Engineer: The target is the manganese transport regulator from Actinomycetota, possibly one domain of it.

Target sequence: MPAGAFERYLEVIYGITAEGREVRVKEIAAALSVSNPSVSEMVDRLVDNGFVTHDKYSHIALTPKGRRVAKGLDRKHETIKSFFINVLDVDEDVADRDACEIEHVISDETLNRLVSYLDSLSP

Starting antibody Fv, VH then VL, each numbered sequentially along its chain: VH: EVQLVESGGDLVKPGGSLKLSCAASRFRSNLLRMSWVRQTPDKRLEWVATILLVRGTQYYPDSVKGRFTISRDNAKNTLYLQMSSLRSEDTAMYYCARDDFFYFEYWGQGTSVTVSS VL: DVVMTQTPLSLPVSLGDQASISCRSSQSLQDHRGISYLHWYLQKPGQSPKVLMYKVGFRASGVSDRFSGSGSGTDFTLKISRVEAEDLGVYFCSQSRKLRHTFGAGTKLELK

Co-folded model of the target and the binder:
């Protein structure tokens, strides 16, 4: 399963957690518009890789490792959005939508080059 | 480690002018977005200016628009707030802050402005 | 402008207590991801404000896991699981969903 699929699940799990709601398979499935069996299968893989815990009462929670991935996804979004708004003066809603789509498909190499470019800009 | 240091705060009379400075040092990345935020004597915080450092675009709330100008000297890596037509309600501690990612991640120590007869 | 309302304005505690601070916005703070641009700053006595939490639930560098944030849209909560002396000060919520960043009035966390 590609790394982007893990990221999308962890982002959703973080969102539900941030709302103060319990995270269960059905809430994830509704948010991603996928079947409960598909979610259960992915959650098992996320548990096996140390990103979440899944207790016997069906509660799903981010581990510290899972929280770090969610935080990294937000940093990706904000880096791309910052470039569009602060450097290119793109409209905020357009930049946010475009950053949302790009953050899950951009390669680490391309993103790192973007970060380096932003760091090299002269005032 | 990273540092924002404001200066230029003073006691001035109503109608007067004052120029605040903010020196930025030890940041590992270019500054893209900088703001001034003030804290009035009742401890309330108010955003008063933002500059986009690559294109020079400036933003202000209505409370200071036309009276305050944010600017930057690229050679000195210094941010400025030029204040004119000062009023008693402009009395505050003025902070500069870095907000590249749309929250005030780093704040300076502040510089005090008092506008009083 | 987006109005930010904090409650309570003063929160007396004993060390070791759990503390909870509420912040409400007059408009939704969510972006297209469903992430809310709601941030928390702590101003300790004699210091400038310092970011504590950003986008609801992300802790800034060096912030204890005793702090947690929750909420979405317009209704947000900051919790401290066990108050320590270093936590005393004024807590401000802030929104940056709109260019005109606005702040709550602050909540002073102080010893009884």
């Amino acid at each position: 399963m590609p790394a982007g699929a893990f990221e999308r699940y962890l982002e959703v799990i973080y969102g539900i957690t941030a709302e103060g709601r319990e995270v269960r398979v059905k809430e994830i499935a509704a948010a991603l518009s996928v079947s409960n069996p598909s979610v259960s299968e992915m959650v098992d893989r996320l548990v096996d890789n140390g990103f979440v815990t899944h207790d016997k009462y069906s509660h799903i929670a981010l581990t510290p490792k899972g929280r770090r991935v969610a935080k990294g996804l937000d940093r990706k979004h904000e880096t791309i959005k910052s470039f569009f708004i602060n450097v290119l003066d793109v409209d905020e809603d357009v930049a946010d939508r475009d950053a949302c789509e790009i953050e899950h498909v951009i390669s680490d190499e391309t993103l790192n080059r973007l970060v380096s470019y932003l760091d090299s800009l002269s005032p | 480690e990273v540092q924002l240091v404001e200066s230029g705060g003073d006691l001035v009379k109503p109608g007067g002018s004052l120029k605040l400075s903010c020196a930025a040092s030890r940041f590992r990345s270019n500054l893209l977005r900088m703001s001034w935020v003030r804290q009035t004597p009742d401890k309330r915080l108010e955003w008063v200016a933002t500059i986009l450092l690559v294109r020079g675009t400036q933003y202000y709330p209505d409370s200071v628009k036309g009276r305050f100008t944010i600017s930057r000297d690229n050679a000195k890596n210094t941010l400025y707030l030029q204040m004119s037509s000062l009023r008693s309600e402009d009395t505050a501690m003025y902070y500069c802050a870095r907000d590249d990612f749309f929250y005030f991640e780093y704040w300076g120590q502040g510089t005090s402005v008092t506008v009083s007869s | 402008d987006v109005v930010m309302t904090q409650t309570p304005l003063s929160l007396p505690v004993s060390l070791g207590d759990q503390a909870s601070i509420s912040c409400r916005s007059s408009q939704s703070l969510q972006d297209h991801r469903g992430i809310s641009y709601l941030h928390w700053y702590l101003q300790k006595p004699g210091q400038s404000p310092k970011v504590l939490m950003y986008k609801v639930g992300f802790r800034a560098s060096g912030v204890s896991d005793r702090f947690s944030g929750s909420g979405s849209g317009t209704d947000f909560t900051l919790k401290i699981s066990r108050v320590e002396a270093e936590d005393l000060g004024v807590y401000f919520c802030s929104q940056s969903r709109k260019l005109r960043h606005t702040f709550g009035a602050g909540t002073k966390l102080e010893l009884k």

Analyst: The structures are modelled, and every effect on binding described here comes from a computed interface score, not from an experiment.

Engineer: VL F58→G: good idea or bad idea for binding?

Analyst: F58 sits in CDR-L2 and packs on the target's Y14, A70, K71 and D74. Good idea: predicted affinity rises, and G58 joins the template. The contacts don't explain why. G58 touches nothing steadily, and VL Y37 loses its H-bond to the target's K81. The one gain is distant, with VH L52 now packing on D89. At most, the phenylalanine's bulk may have been a poor fit here.

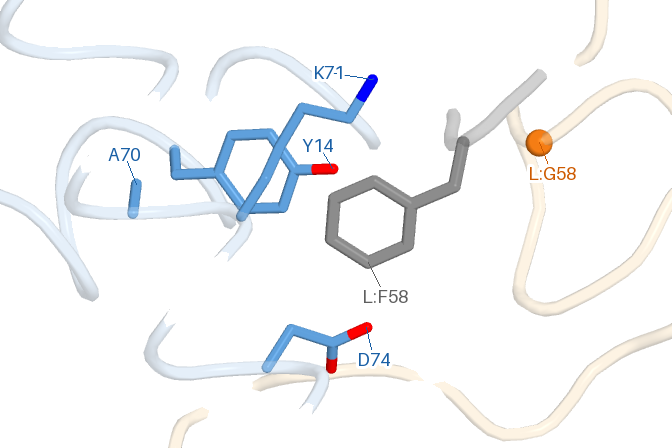
VL F58→G, with the old side chain in gray, the new residue in orange and the target's Y14, A70, K71 and D74 in blue. In every panel, a dashed line is a polar contact in that particular model; the description keeps to bonds found in a majority of the models.

Engineer: Explain what VL R33→N does to the binding of the antibody.

Analyst: R33, in CDR-L1, is surrounded by target side chains. It forms salt bridges with D74 and E78, an H-bond to H77, and packs on E11, H77 and C100. The substitution is predicted to impair binding severely, so the template keeps R33. The model no longer places N33 with confidence, which leaves no new contacts to read. The likely reason is charge: asparagine is neutral and cannot form a salt bridge with the target's acids.

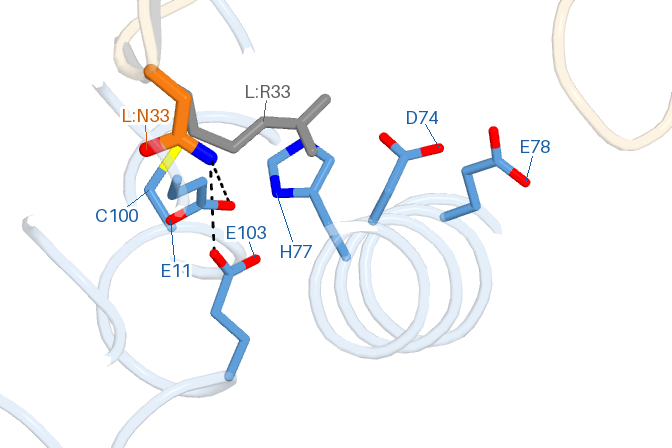
VL R33→N beside the target's E11, D74, H77, E78, C100 and E103.

Engineer: If VH R33→Q / VL D31→N were adopted, would the pair be worth keeping for binding purposes?

Analyst: VH R33, in CDR-H1, H-bonds to and packs on the target's N86. VL D31, in CDR-L1, packs on D96 although both carry negative charge. No, predicted binding declines with the pair, and the template stands. Q33 keeps the H-bond to N86 but loses the packing, while N31 gains an H-bond to D96. Elsewhere, VH Y59 loses an H-bond to D89 and the backbone of VH D100 loses one to S82. Easing the charge clash at D96 evidently doesn't make up for the rest, but the pair doesn't show which substitution costs more.

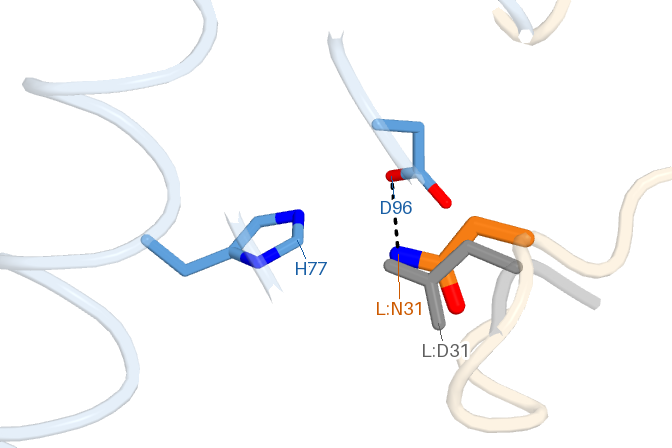
VL D31→N beside the target's H77 and D96.

Engineer: VL K55→S: good or bad for binding?

Analyst: K55 is in CDR-L2, where it forms salt bridges with the target's D74 and E78. Bad idea; predicted binding drops sharply, and K55 stays. S55 makes no steady contact with the target. Serine is short and uncharged, so it probably leaves those two acids without a partner on this loop. VL Y37 picks up an H-bond to K81, which doesn't compensate.

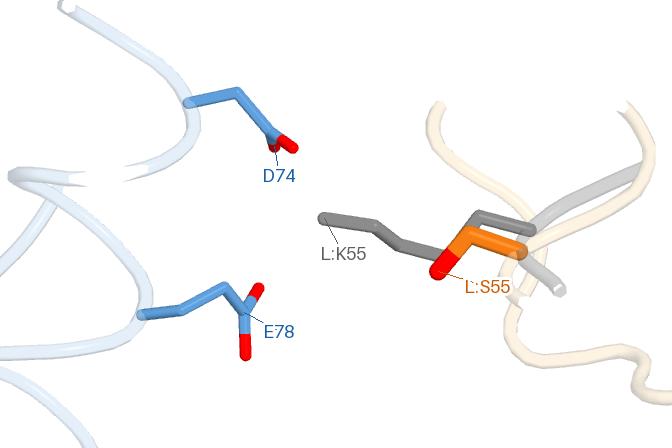
VL K55→S beside the target's D74 and E78.

Engineer: Back to VL position 33. What does R33→L do to binding?

Analyst: The template's R33 still has its salt bridges to D74 and E78, its H-bond to H77 and its packing on E11, H77 and C100. Leucine is predicted to impair binding severely, so it is not carried forward. As with asparagine, the model gives the new residue no confident placement. Leucine is greasy where asparagine is polar, but both lack arginine's positive charge, and that shared lack is the likely cause.

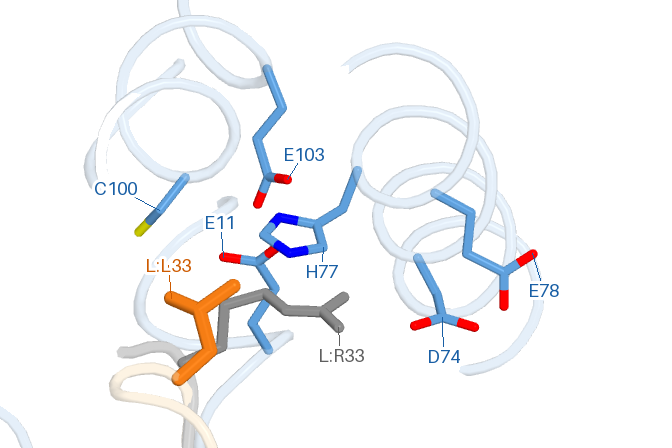
VL R33→L beside the target's E11, D74, H77, E78, C100 and E103.

Engineer: Now a triple mutant, VH L32→Y / VL R33→N / VL S36→T. If it were adopted, would it be worth keeping?

Analyst: VH L32, in CDR-H1, packs on the target's N86 and V87. VL R33 has the charged contacts already described, and VL S36, also in CDR-L1, touches nothing steadily. No, binding is predicted to decline steeply, and the template is unchanged. None of the new residues is placed confidently. R33→N alone was already predicted to be very damaging, which could account for the result, so this mutant says little about Y32 or T36.

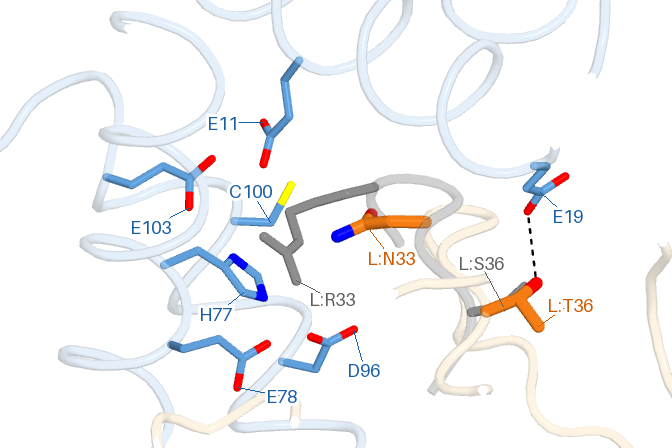
VL R33→N and S36→T beside the target's E11, E19, H77, E78, D96, C100 and E103.

Engineer: VH L32→F / VH F101→I / VL G34→A: good idea or bad idea?

Analyst: L32 packs on N86 and V87. F101, in CDR-H3, packs on the target's E78 and S82, and VL G34, in CDR-L1, only brushes E19. Bad idea; the model expects a large drop in binding, and none of the three is kept. F32 has no steady contact, I101 keeps E78 but loses S82, and A34 still only brushes E19. The backbone of VH D100 also loses its H-bonds to S82 and N86. The heavy chain's contacts are clearly disturbed, but with three changes at once the cause stays open.

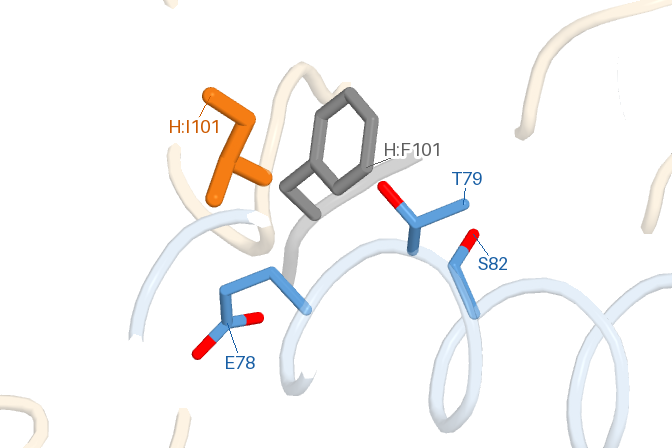
VH F101→I beside the target's E78, T79 and S82.

Engineer: Then take one of those positions alone. Explain what VH L32→Y does to binding.

Analyst: In the template, L32 packs on the target's N86 and V87. Tyrosine by itself is predicted to impair binding severely, so L32 stays. Y32 has no steady contact, and its neighbor VH R33 loses the H-bond to N86. Tyrosine is bulkier than leucine and carries a polar hydroxyl, so it probably fits poorly beside V87.

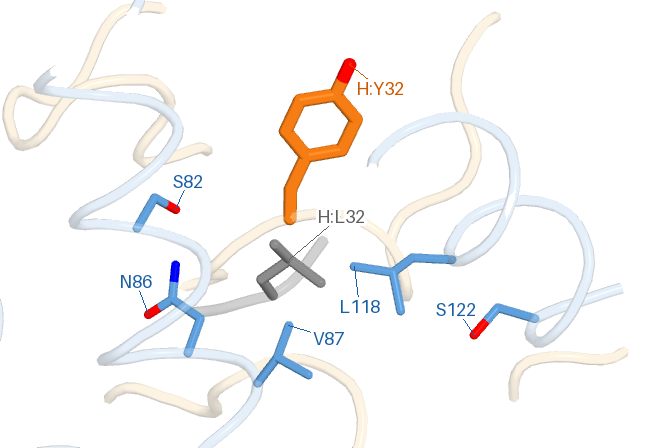
VH L32→Y beside the target's S82, N86, V87, L118 and S122.

Engineer: If VL V56→S / VL L99→Y were adopted, would binding benefit?

Analyst: V56, in CDR-L2, grazes the target's A18. L99, in CDR-L3, packs on I85 and E92, and its backbone H-bonds to E92. No, predicted binding declines, though less steeply than with the L32 mutants, and the template stands. Y99 keeps the backbone H-bond but loses the steady packing, while S56 grazes A18 and E19. Losing leucine's hydrophobic contact with I85 may contribute, but the pair doesn't separate the two substitutions.

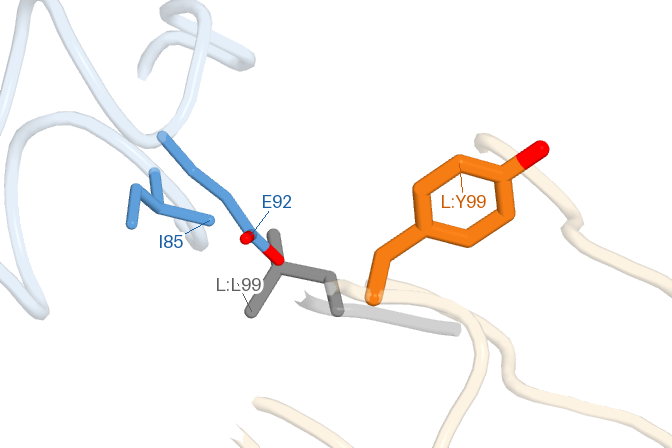
VL L99→Y beside the target's I85 and E92.

Engineer: VH L32→K / VL I35→K / VL S36→D: good or bad for binding?

Analyst: L32 packs on N86 and V87, I35 in CDR-L1 only brushes the target's G15, and S36 has no steady contact. Bad idea; binding is predicted to drop sharply, and the template keeps all three original residues. K35 does gain a salt bridge with D74, but D36 lands near E19, which has the same charge, and K32 merely brushes N86. VH R33 and the backbone of VH D100 lose their H-bonds to N86. A charged lysine in place of leucine beside V87 is a plausible culprit, though this mutant doesn't isolate it.

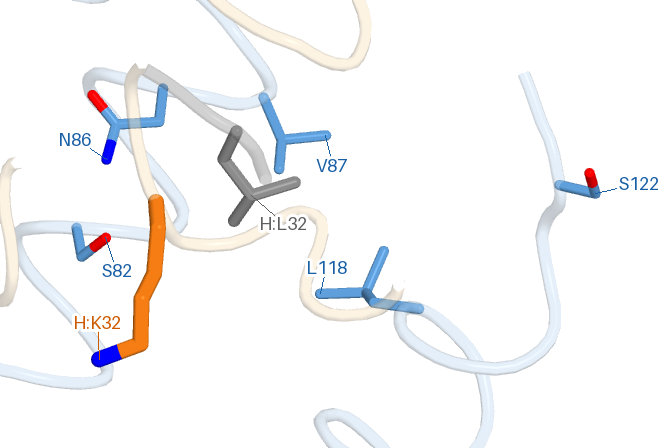
VH L32→K beside the target's S82, N86, V87, L118 and S122.

Engineer: And VL G34→L / VL L99→H? What is the effect?

Analyst: G34 brushes E19, while L99 packs on I85 and E92 and H-bonds to E92 through its backbone. The pair is predicted to leave binding about unchanged, so it isn't adopted. L34 now packs on the target's A31, and H99 only brushes I85 and E92. VL R97 gains a salt bridge with E92, while VH L52 loses its packing on D89. Gains and losses may simply offset each other. The result also tempers the L99→Y reading: weaker packing at 99 need not be costly in every combination.

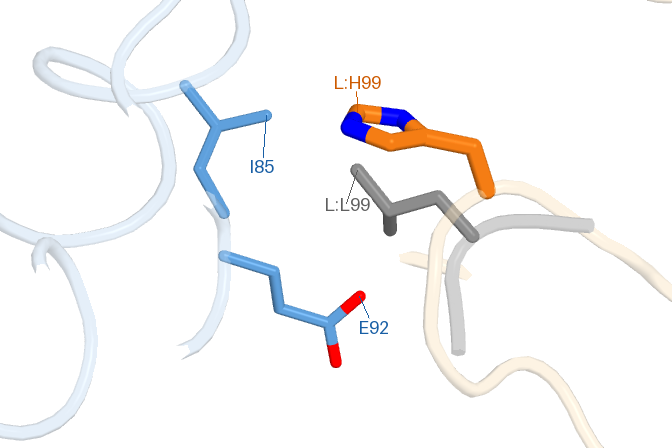
VL L99→H beside the target's I85 and E92.

Engineer: VH L32→F, this time alone. Would it be worth keeping?

Analyst: The leucine still packs on N86 and V87. No, predicted binding declines steeply with phenylalanine, and L32 stays. F32 has no steady contact, and the backbone of VH D100 loses its H-bonds to S82 and N86. VH R55 gains a salt bridge with D89, but that isn't enough. Phenylalanine lacks tyrosine's hydroxyl and fares badly too, so bulk is the likelier problem. This one change could also account for much of the earlier loss with I101 and A34.

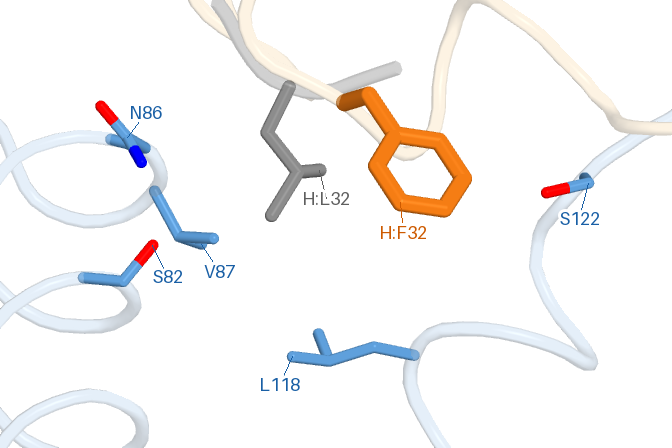
VH L32→F beside the target's S82, N86, V87, L118 and S122.

Engineer: VL S36→T / VL G58→L: good idea or bad idea?

Analyst: Neither S36 nor G58 has a steady contact in the template. Good idea: predicted affinity rises, and both substitutions join the template. T36 H-bonds to the target's E19, and L58 packs on A18. Nearby, VL V56 now packs on E19 and VL R33 adds a salt bridge with E11. Two residues that were idle now meet the target, a polar one at an acid and a hydrophobic one at an alanine, which plausibly helps. How the credit divides is unknown.

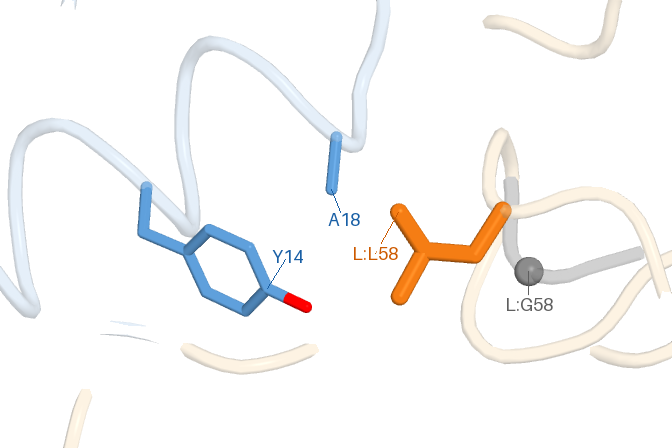
VL G58→L beside the target's Y14 and A18.

Engineer: Explain what VH V54→F / VL H32→S / VL K98→R does to binding.

Analyst: V54, in CDR-H2, packs on the target's V87 and L121. H32, in CDR-L1, H-bonds to D96 through its backbone and packs on D96, R97 and C100. K98, in CDR-L3, forms a salt bridge with D93. Together the three are predicted to enhance binding, and all of them join the template. F54 packs on the same residues as valine did. S32 keeps the backbone H-bond and adds one from its side chain to D96. R98 forms salt bridges with both E92 and D93. That wider reach across acidic residues is a likely contributor, but the three aren't separated.

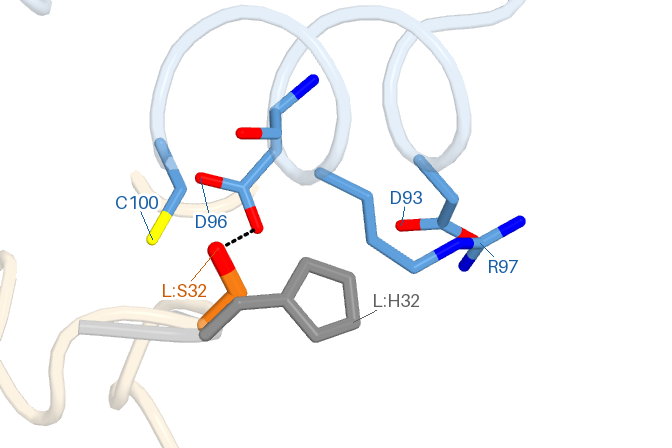
VL H32→S beside the target's D93, D96, R97 and C100.

Engineer: With that template, would VH S29→A / VL R33→W / VL T36→S be worth adopting?

Analyst: S29, in CDR-H1, H-bonds to the target's D119, and T36 H-bonds to E19. R33 now has salt bridges with E11 and D74, as well as its H-bond to H77 and its packing. No, binding is predicted to decline steeply, and the template holds. None of the new residues is placed confidently. Tryptophan is neutral, so the loss of R33's charge is again the likeliest cause, though alanine also gives up a polar group near D119.

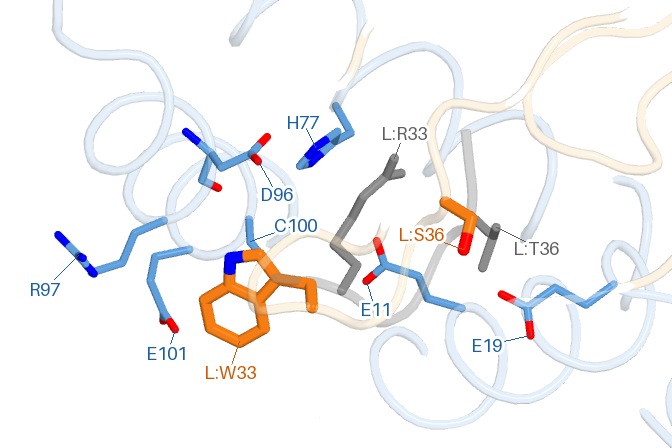
VL R33→W and T36→S beside the target's E11, E19, H77, D96, R97, C100 and E101.

Engineer: VL S32→N / VL G34→D / VL G57→M: good or bad?

Analyst: S32 H-bonds to D96 through both backbone and side chain. G34 brushes E19, and G57, in CDR-L2, shares a backbone-to-backbone H-bond with the target's A18. Bad idea; a large drop in binding is predicted, and nothing is carried forward. The model has no confident placement for the new residues, so contacts can't explain the loss. One possibility is that D34 brings a negative charge close to E19, but any of the three could be responsible.

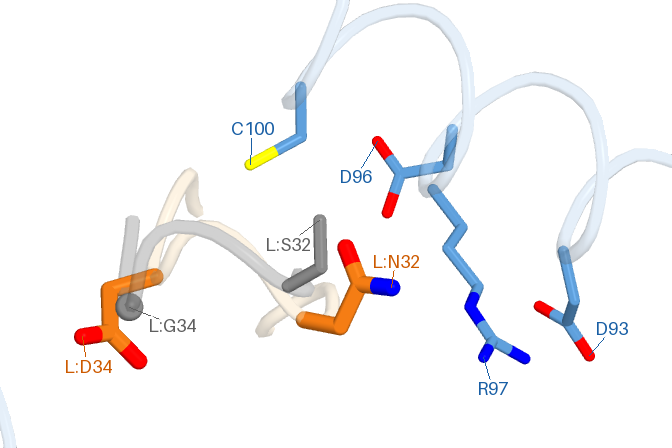
VL S32→N and G34→D beside the target's D93, D96, R97 and C100.

Engineer: And the effect of VH F101→R / VL R33→Y / VL V56→K?

Analyst: F101 packs on E78, V56 packs on E19, and R33 holds its salt bridges with E11 and D74 and its H-bond to H77. The mutant is predicted to bind far worse, so the template stays as it is. Again, no new residue is placed confidently. Tyrosine cannot replace arginine's charge, which fits the other results at position 33. Whether R101 or K56 helps or hurts can't be told from this.

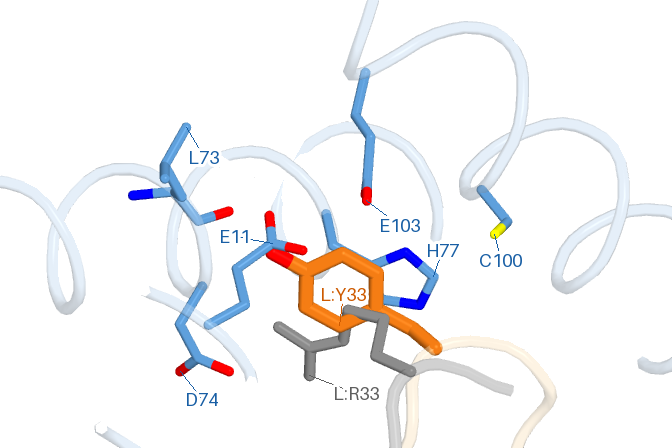
VL R33→Y beside the target's E11, L73, D74, H77, C100 and E103.

Engineer: Which design ends up as the overall best?

Analyst: It is the template that includes VH F54 and VL S32, T36, L58 and R98. Its binding is predicted to be far better than the start's, and its modelled interface is confident.

Final design, VH then VL: VH: EVQLVESGGDLVKPGGSLKLSCAASRFRSNLLRMSWVRQTPDKRLEWVATILLFRGTQYYPDSVKGRFTISRDNAKNTLYLQMSSLRSEDTAMYYCARDDFFYFEYWGQGTSVTVSS VL: DVVMTQTPLSLPVSLGDQASISCRSSQSLQDSRGITYLHWYLQKPGQSPKVLMYKVGLRASGVSDRFSGSGSGTDFTLKISRVEAEDLGVYFCSQSRRLRHTFGAGTKLELK

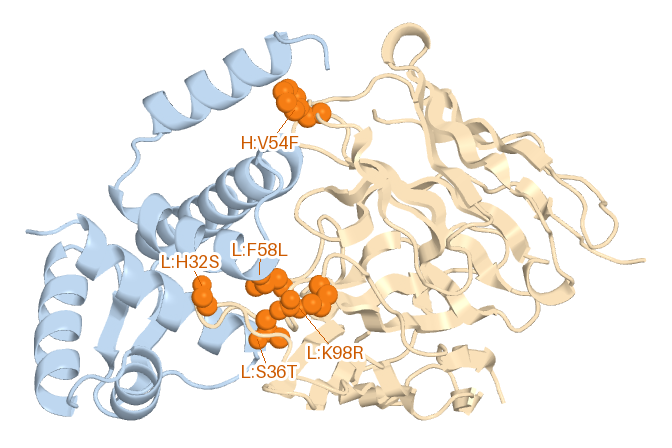
The whole final complex, with the target in pale blue, the antibody in pale orange and the side chains that differ from the start as orange spheres.

Engineer: So what does this target want from a binder?

Analyst: Above all, the predictions favor positive charge from VL against its acidic helices. Position 33 needs arginine, facing E11, D74 and H77: asparagine and leucine each fail alone, and tryptophan and tyrosine fail in combinations. Position 55 needs lysine for D74 and E78, since serine alone is very costly. Arginine at 98 suits E92 and D93, though it was tried only alongside other changes.

On the VH side, position 32 favors leucine. Phenylalanine and tyrosine each fail alone, and lysine fails in company. In the final model L32 itself has no steady contact, so its value may lie in how the loop fits near N86 and V87. Around it, hydrophobic residues suit V87 and L121, as F54 shows, though valine packs there too.

The remaining lessons are softer. At VL 58, glycine is predicted to beat phenylalanine, and leucine looks better still, but it arrived with T36. Small polar residues at VL 32 and 36 can H-bond to D96 and E19. Leucine at VL 99 packs on I85, yet its replacements gave mixed results. What to avoid is neutral residues at VL 33 or 55, larger side chains at VH 32 and, more tentatively, extra negative charge near E19.